Substitutions in an antibody Fv modelled against a BrnT family toxin

The starting design was an antibody Fv modelled against a BrnT family toxin from Chloroflexota, with its heavy-chain loops on the target's strands and its light chain beside a helix. All structures and binding effects here were computed, and would need experiments to confirm them.

Target sequence, possibly a single domain: MWIEDLIWDDYNTEHIAWHQVERREVEEAVWGDVWFKKGPGKKRYYAYSQTREGRYLFVVLDREYDNYFYVVTARDMDDNDKRLYRRGRRR

Starting Fv: VH: QVQLVQSGAEVKKPGASVKVSCKVSGYSFDDAPVHWVRQAPGKGLEWMGGFLTIYGELIYAQKFQGRVTMTEDTSTDTAYMELSSLRSEDTAVYYCATVGNPRSDFPSLDPWGRGTLVTVSS VL: QSALTQPPSASGSPGQSVTISCTGTSSDVGNYGAVSWYQQHPGKAPKLMIYEVYRRPSGVPDRFSGSKSGNTASLTVSGLQAEDEADYYCSSFDSSTYTLVFGTGTKVTVL

Modelled complex:
Amino acid sequence: MWIEDLIWDDYNTEHIAWHQVERREVEEAVWGDVWFKKGPGKKRYYAYSQTREGRYLFVVLDREYDNYFYVVTARDMDDNDKRLYRRGRRR
Amino acid sequence: QVQLVQSGAEVKKPGASVKVSCKVSGYSFDDAPVHWVRQAPGKGLEWMGGFLTIYGELIYAQKFQGRVTMTEDTSTDTAYMELSSLRSEDTAVYYCATVGNPRSDFPSLDPWGRGTLVTVSS
Amino acid sequence: QSALTQPPSASGSPGQSVTISCTGTSSDVGNYGAVSWYQQHPGKAPKLMIYEVYRRPSGVPDRFSGSKSGNTASLTVSGLQAEDEADYYCSSFDSSTYTLVFGTGTKVTVL
Repeated sequence: MWIEDLIWDDYNTEHIAWHQVERREVEEAVWGDVWFKKGPGKKRYYAYSQTREGRYLFVVLDREYDNYFYVVTARDMDDNDKRLYRRGRRR
Repeated sequence: QVQLVQSGAEVKKPGASVKVSCKVSGYSFDDAPVHWVRQAPGKGLEWMGGFLTIYGELIYAQKFQGRVTMTEDTSTDTAYMELSSLRSEDTAVYYCATVGNPRSDFPSLDPWGRGTLVTVSS
Repeated sequence: QSALTQPPSASGSPGQSVTISCTGTSSDVGNYGAVSWYQQHPGKAPKLMIYEVYRRPSGVPDRFSGSKSGNTASLTVSGLQAEDEADYYCSSFDSSTYTLVFGTGTKVTVL
């Protein structure tokens, strides 16, 4: 899957800050070594990755136009997310 | 605009199962997850389950674990809720509803179907 | 799962204001943006009046307003009208149990 760029606004920047996640961390994770899972609907995707400092992030994305993705939310992975991430990366 | 059309009222005996349908129209079904809520006569609203964005999975309320199955058929834009091992206390109006803001972590339900009365009696 | 606590009834005369409380915990009502309010007339489906604590859906008049302090949310209906006579339910997502929790409901009567 190809991501051209991320779409940011005040709403989603404030939203991820509630989970103590910075925009920079989402960008590091998404353009790093990422595993994607298709979510429900036509445009929803889940991204599992790590920041440069090793923080495990779960990121919710909506594909808009031209492979620009809106960041819906981002949070730390729980233990189940990490198992899925490790399994998915082996593929 | 978004409309949810539910299947008609049903009368069931204890121990049976019921499967309620909810057809979504007015935009892409895939963009707005369906949740199920029931209301016993004269009682309040009770959430049964739905897809939760922040967890990326379908969650059933603990009370219904093992008895409820929620499915979707994207080819017909129809959601289903099946409740098994029915008891008289399962007599209720069963509502489907969509998430009004699919980009929020916290589901708010808008719009709602008109409800399906399920009566469980011997 | 425990329902959120609401007063069973509230009343006011036309033109007055009514405020309904909804009390929960830090894991539900206390969560950022978790609270919604629903209006239900007899025999009808619920209608979303407020989401994310204070936001109104399109078509809901601005005399409906929401707020929160700590673990207690409030719905205020100002300029009370006859059609506001209905049952009102709050809801909140509970992050400790991963459930959507509804309040016990409040019957509003217009005198």

Numbering is sequential along each chain, and residues without a VH or VL label belong to the target. In CDR-H3, VH R103 formed salt bridges with D62 and E64, while VH D105 hydrogen-bonded to H15, H19 and T73. In CDR-H2, VH F51 lay against P40 and Y46, and VH I54 against H19, T73 and R75. VL Y32 and VL E52 engaged the helical residues Y11, E14 and W18. Each trial modified the best design so far, the parent.

Trial 1. The predicted affinity of the VH G56->F variant came out behind the parent's. This CDR-H2 glycine had only grazed Y46 and F58, and the variant could not be placed reliably. A phenyl ring may have been too bulky here, or the loop may have needed glycine's flexibility.

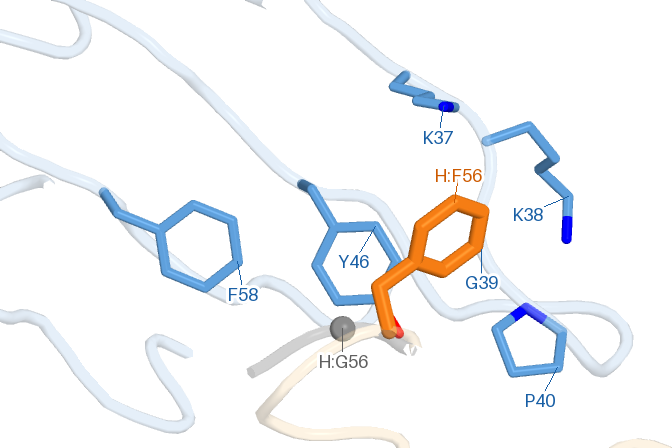
VH G56->F near target P40, Y46 and F58, with the old side chain in gray, the new one in orange and target residues in blue. Here and below, any dashes link polar atoms that lie close in one sampled model; only those that persist from model to model count as bonds in the text.

Trial 2. Under VH S28->D/VH T53->I, modelled binding was essentially unaffected. VH position 28, in CDR-H1, brushed K42 with either side chain. In CDR-H2, the threonine had sat loosely against R44, Y46, F58 and V60, whereas the isoleucine made a backbone hydrogen bond to Y46. That bond brought no evident advantage, and the parent stayed.

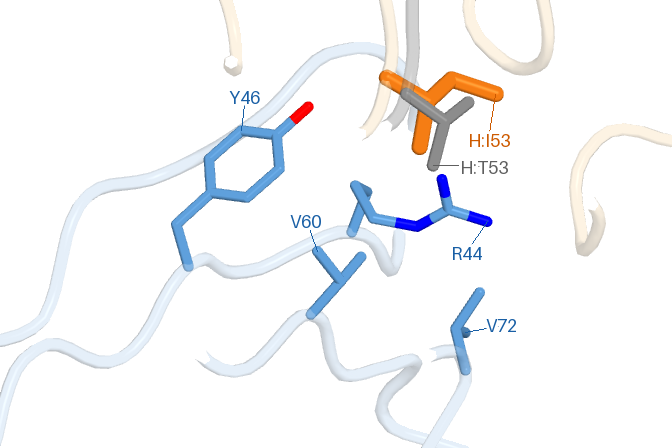
VH T53->I beside target R44, Y46, V60 and V72.

Trial 3. The VH S28->T/VH D105->E variant was expected to bind about as strongly as the parent. The threonine lost the faint contact with K42. The glutamate kept the hydrogen bonds to H19 and T73 and still lay against H15, though no longer bonded to it. The site apparently accommodated a longer acid, but neither substitution was kept.

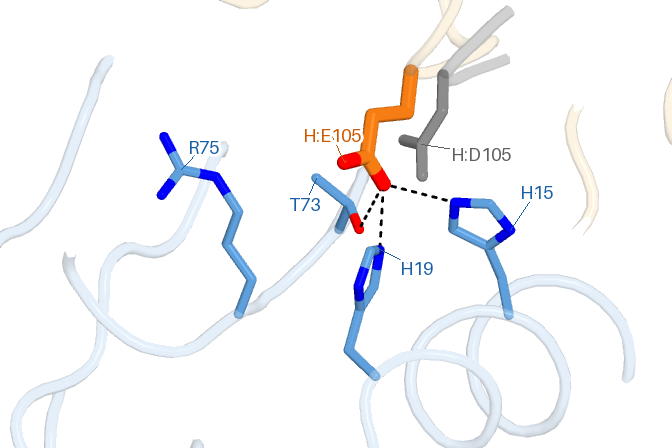
VH D105->E among target H15, H19, T73 and R75.

Trial 4. With VH F51->Y/VH R103->N, computed affinity fell behind the parent's, and no dependable pose emerged. Tyrosine added a hydroxyl to the ring lying on P40 and Y46. Asparagine was too short and lacked the charge to replace an arginine that paired with D62 and E64 and rested on Y70 and V72. Either substitution could have been responsible.

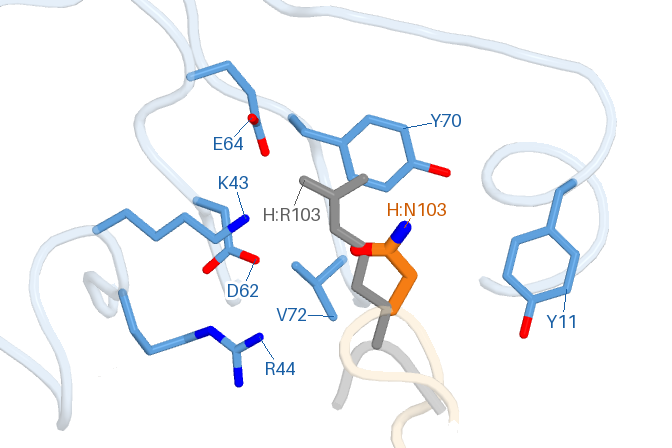
VH R103->N near target D62, E64, Y70 and V72.

Trial 5. Under VL E52->I, predicted binding was worse. The CDR-L2 glutamate had hydrogen-bonded to Y11, which an isoleucine side chain cannot do. The variant's placement was uncertain, but the result suggested that this tyrosine needed a polar partner.

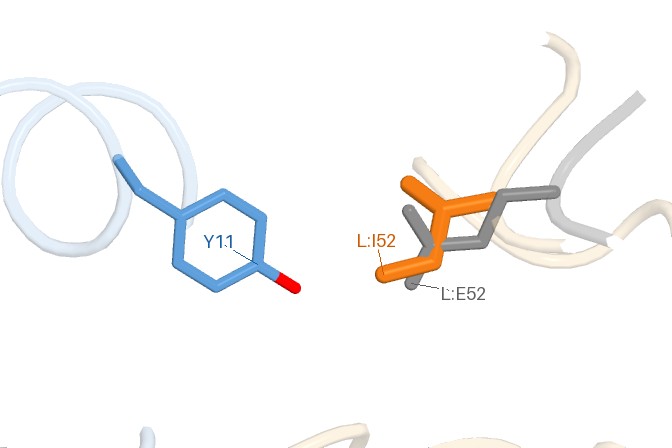
VL E52->I next to target Y11.

Trial 6. The VH D31->L/VH D105->K variant was predicted to bind far less strongly, and it had no reliable pose. VH D31, in CDR-H1, had only skimmed G41 and K42. Lysine put a positive charge where VH D105 had bonded to H15, H19 and T73, making it the likelier cause, although the two effects were not separated.

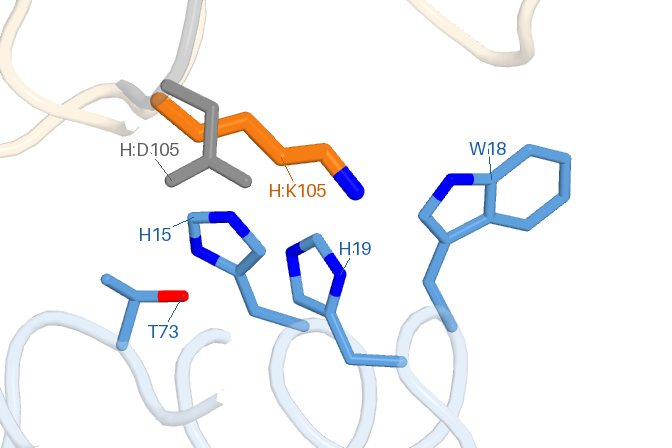
VH D105->K, laid onto the earlier design's pose, with target H15, W18, H19 and T73.

Trial 7. The modelled affinity of VH S28->D alone came out about even with the parent's. Like the serine, the aspartate merely brushed K42. Placing an acid near a loop lysine produced no salt bridge, and the parent was retained.

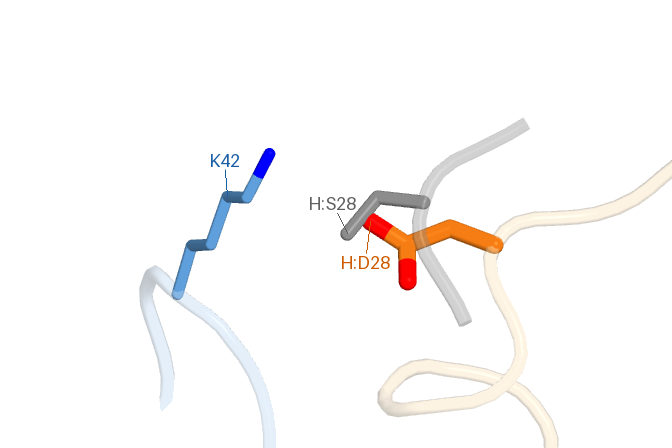
VH S28->D near target K42.

Trial 8. Under VH P33->Y/VH T53->D, computed binding was better. The CDR-H1 proline had made no lasting contact, whereas the tyrosine packed against P40. The aspartate replaced threonine's loose contacts with a salt bridge to R44 and a hydrogen bond to Y46, and VH R103 gained a backbone hydrogen bond to H15. A ring against proline and an acid against arginine were both plausible contributors, and the pair went forward in the new parent.

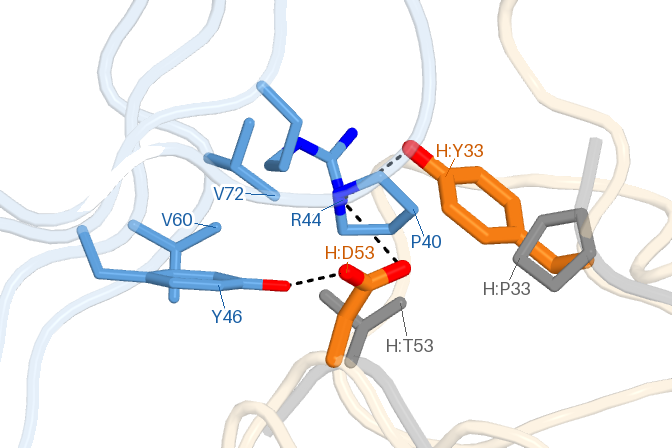
VH P33->Y/VH T53->D with target P40, R44 and Y46.

Trial 9. The VH S104->F/VL G33->D variant was expected to bind far less strongly than this parent. The CDR-H3 serine had lightly touched Y11 and H15, and the CDR-L1 glycine W18. No trustworthy pose was found, so crowding of the helix by one or both larger side chains remained a conjecture.

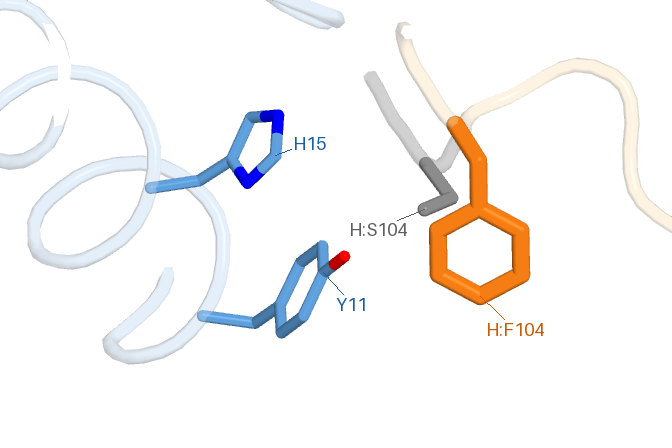
VH S104->F beside target Y11 and H15.

Trial 10. For VH Y55->D/VL Y32->F, predicted affinity came out far behind the parent's, with no well-defined pose. VH Y55 had packed against R75, and VL Y32 against W18. Aspartate offered R75 an opposite charge but removed the aromatic surface, while phenylalanine kept its ring and lost the hydroxyl. The trial could not show which loss mattered.

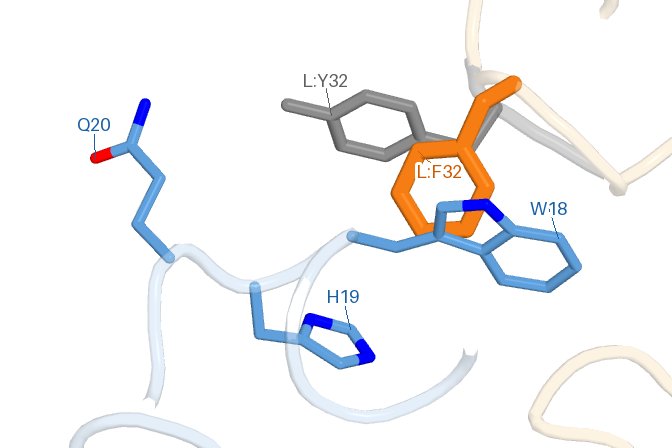
VL Y32->F, laid onto the earlier design's pose, with target W18, H19 and Q20.

Trial 11. Under VH S28->M/VL Y98->K, modelled binding improved. Neither serine nor methionine at VH position 28 made a steady contact in this background. In CDR-L3, the tyrosine had only grazed D78, whereas the lysine formed a salt bridge with it. That charge pair was the more plausible explanation, though it was not tested alone. Both substitutions were carried forward.

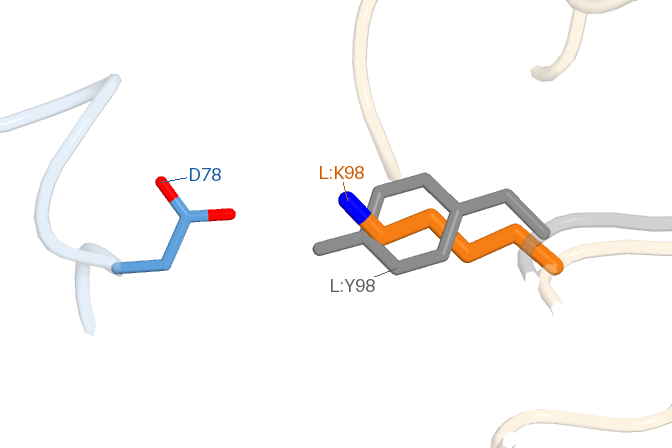
VL Y98->K next to target D78.

Trial 12. The VH I54->E variant was predicted to bind far less strongly and could not be positioned with confidence. The isoleucine had packed against R75 and bonded to it through the backbone. Despite the neighboring positive charge, this spot seemed to need a nonpolar side chain, perhaps because a carboxylate would be costly to bury.

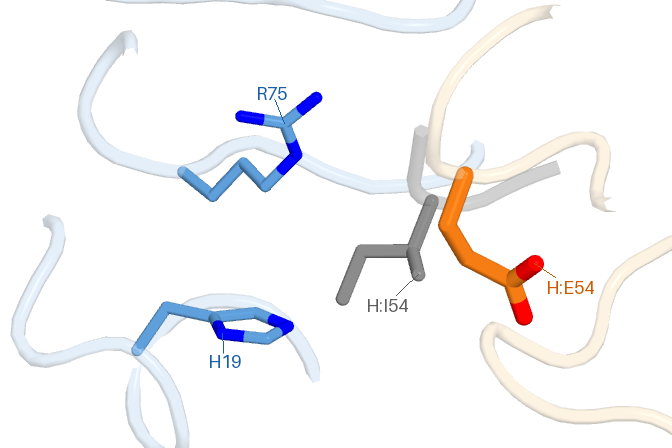
VH I54->E near target H19 and R75.

Trial 13. The computed affinity of VH R103->H fell far behind the parent's, and its pose was unresolved. Histidine, shorter and mostly neutral, was poorly suited to reach across Y70 and pair with D62 and E64. This single substitution agreed with trial 4 and suggested that arginine's length and charge mattered, even with the positive K43 close by.

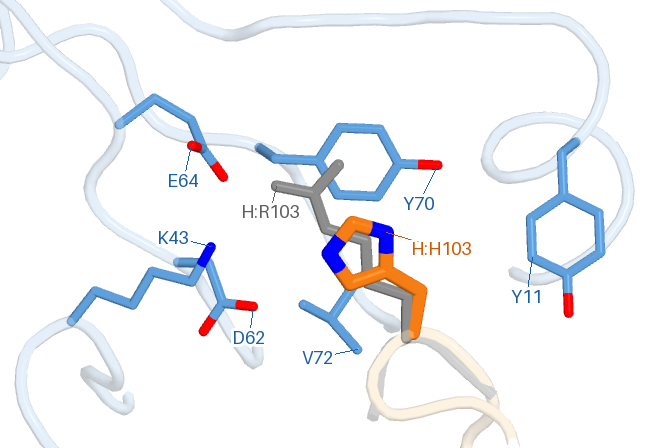
VH R103->H among target K43, D62, E64 and Y70.

Trial 14. Under VH D53->N/VH D105->Y, predicted binding was far worse. Asparagine reduced the salt bridge with R44 to a hydrogen bond. Tyrosine still bonded to H19 and packed against H19, T73 and R75, but lost the bond to T73 and the contact with W18. The backbone bond from VH R103 to H15 also disappeared. Neutral side chains apparently could not replace both acids, though their shares of the loss were unknown.

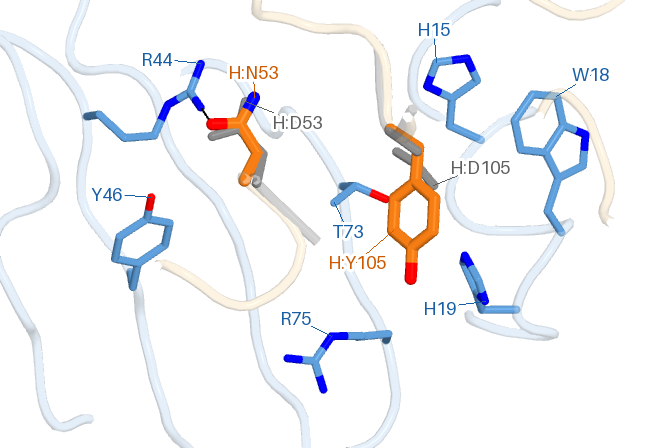
VH D53->N/VH D105->Y with target H19, R44, T73 and R75.

Trial 15. The VH F106->V variant was expected to bind more strongly, and it became the parent. The CDR-H3 phenylalanine had packed against W18, while valine made no steady contact. Elsewhere, VH D53 gained backbone hydrogen bonds to R44 and Y46, and VH Y55 took over from VH I54 in packing against R75. The local contact did not explain the gain, but removing bulk may have let the loops settle better.

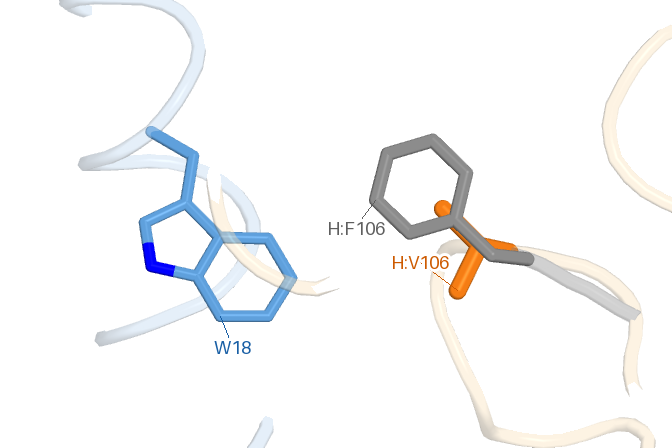
VH F106->V beside target W18.

Trial 16. With VH Y33->D/VH D53->I, modelled affinity came out behind the parent's. The new aspartate lost the contact with P40, and the isoleucine only skimmed R44, Y46, V60 and V72, without the salt bridge or backbone bonds. VH D105 also slipped off H15 and W18. Added packing of VH I54 on R75 and VL Y32 on H19 apparently did not compensate.

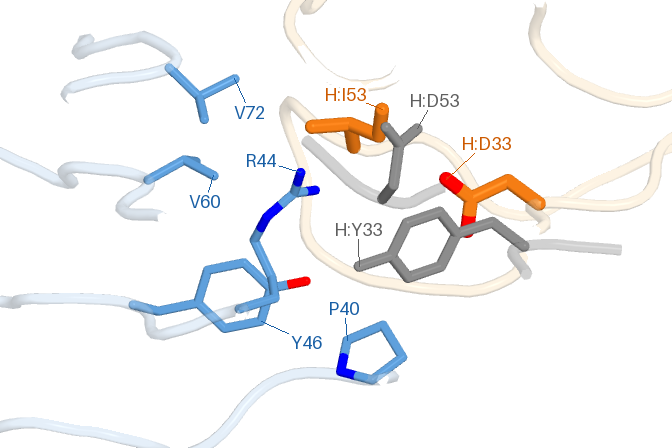
VH Y33->D/VH D53->I with target P40, R44, Y46 and V60.

Trial 17. Under VH Y33->W, computed binding was worse. Tryptophan still packed against P40 and also reached R44, so the contacts did not account for the decline. The larger ring may have crowded the arginine that VH D53 paired with.

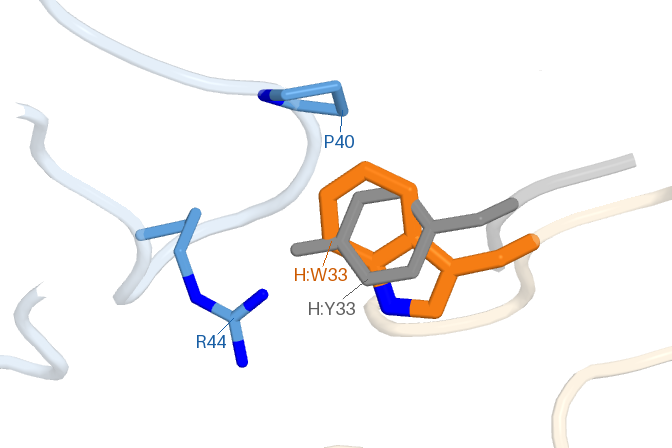
VH Y33->W next to target P40 and R44.

The best design was the one from trial 15, carrying VH S28->M/VH P33->Y/VH T53->D/VH F106->V/VL Y98->K. Its interface was modelled with confidence, and its predicted binding was far better than the starting design's.

Final Fv: VH: QVQLVQSGAEVKKPGASVKVSCKVSGYMFDDAYVHWVRQAPGKGLEWMGGFLDIYGELIYAQKFQGRVTMTEDTSTDTAYMELSSLRSEDTAVYYCATVGNPRSDVPSLDPWGRGTLVTVSS VL: QSALTQPPSASGSPGQSVTISCTGTSSDVGNYGAVSWYQQHPGKAPKLMIYEVYRRPSGVPDRFSGSKSGNTASLTVSGLQAEDEADYYCSSFDSSTKTLVFGTGTKVTVL

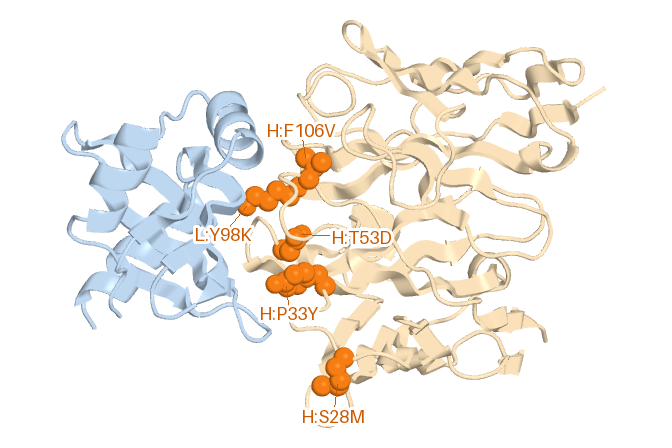
The whole final complex, with the target in pale blue, the binder in pale orange and side chains that differ from the start as orange spheres.

Overall, the predictions favored well-placed charged and polar partners: arginine at VH 103 for the D62 and E64 patch, an acid at VH 105 for H19 and T73, and glutamate at VL 52 for Y11. Designs with aspartate at VH 53 facing R44 and lysine at VL 98 facing D78 were also preferred, though each arrived with a second substitution. Around these, the models favored tyrosine over tryptophan at VH 33 against P40, isoleucine at VH 54, and valine over phenylalanine at VH 106, while retaining the rings of VH Y55 on R75 and VL Y32 on W18. They argued against a bulky ring at VH 56, against giving up established charge pairs, and against adding an acid simply because a basic target residue lay nearby.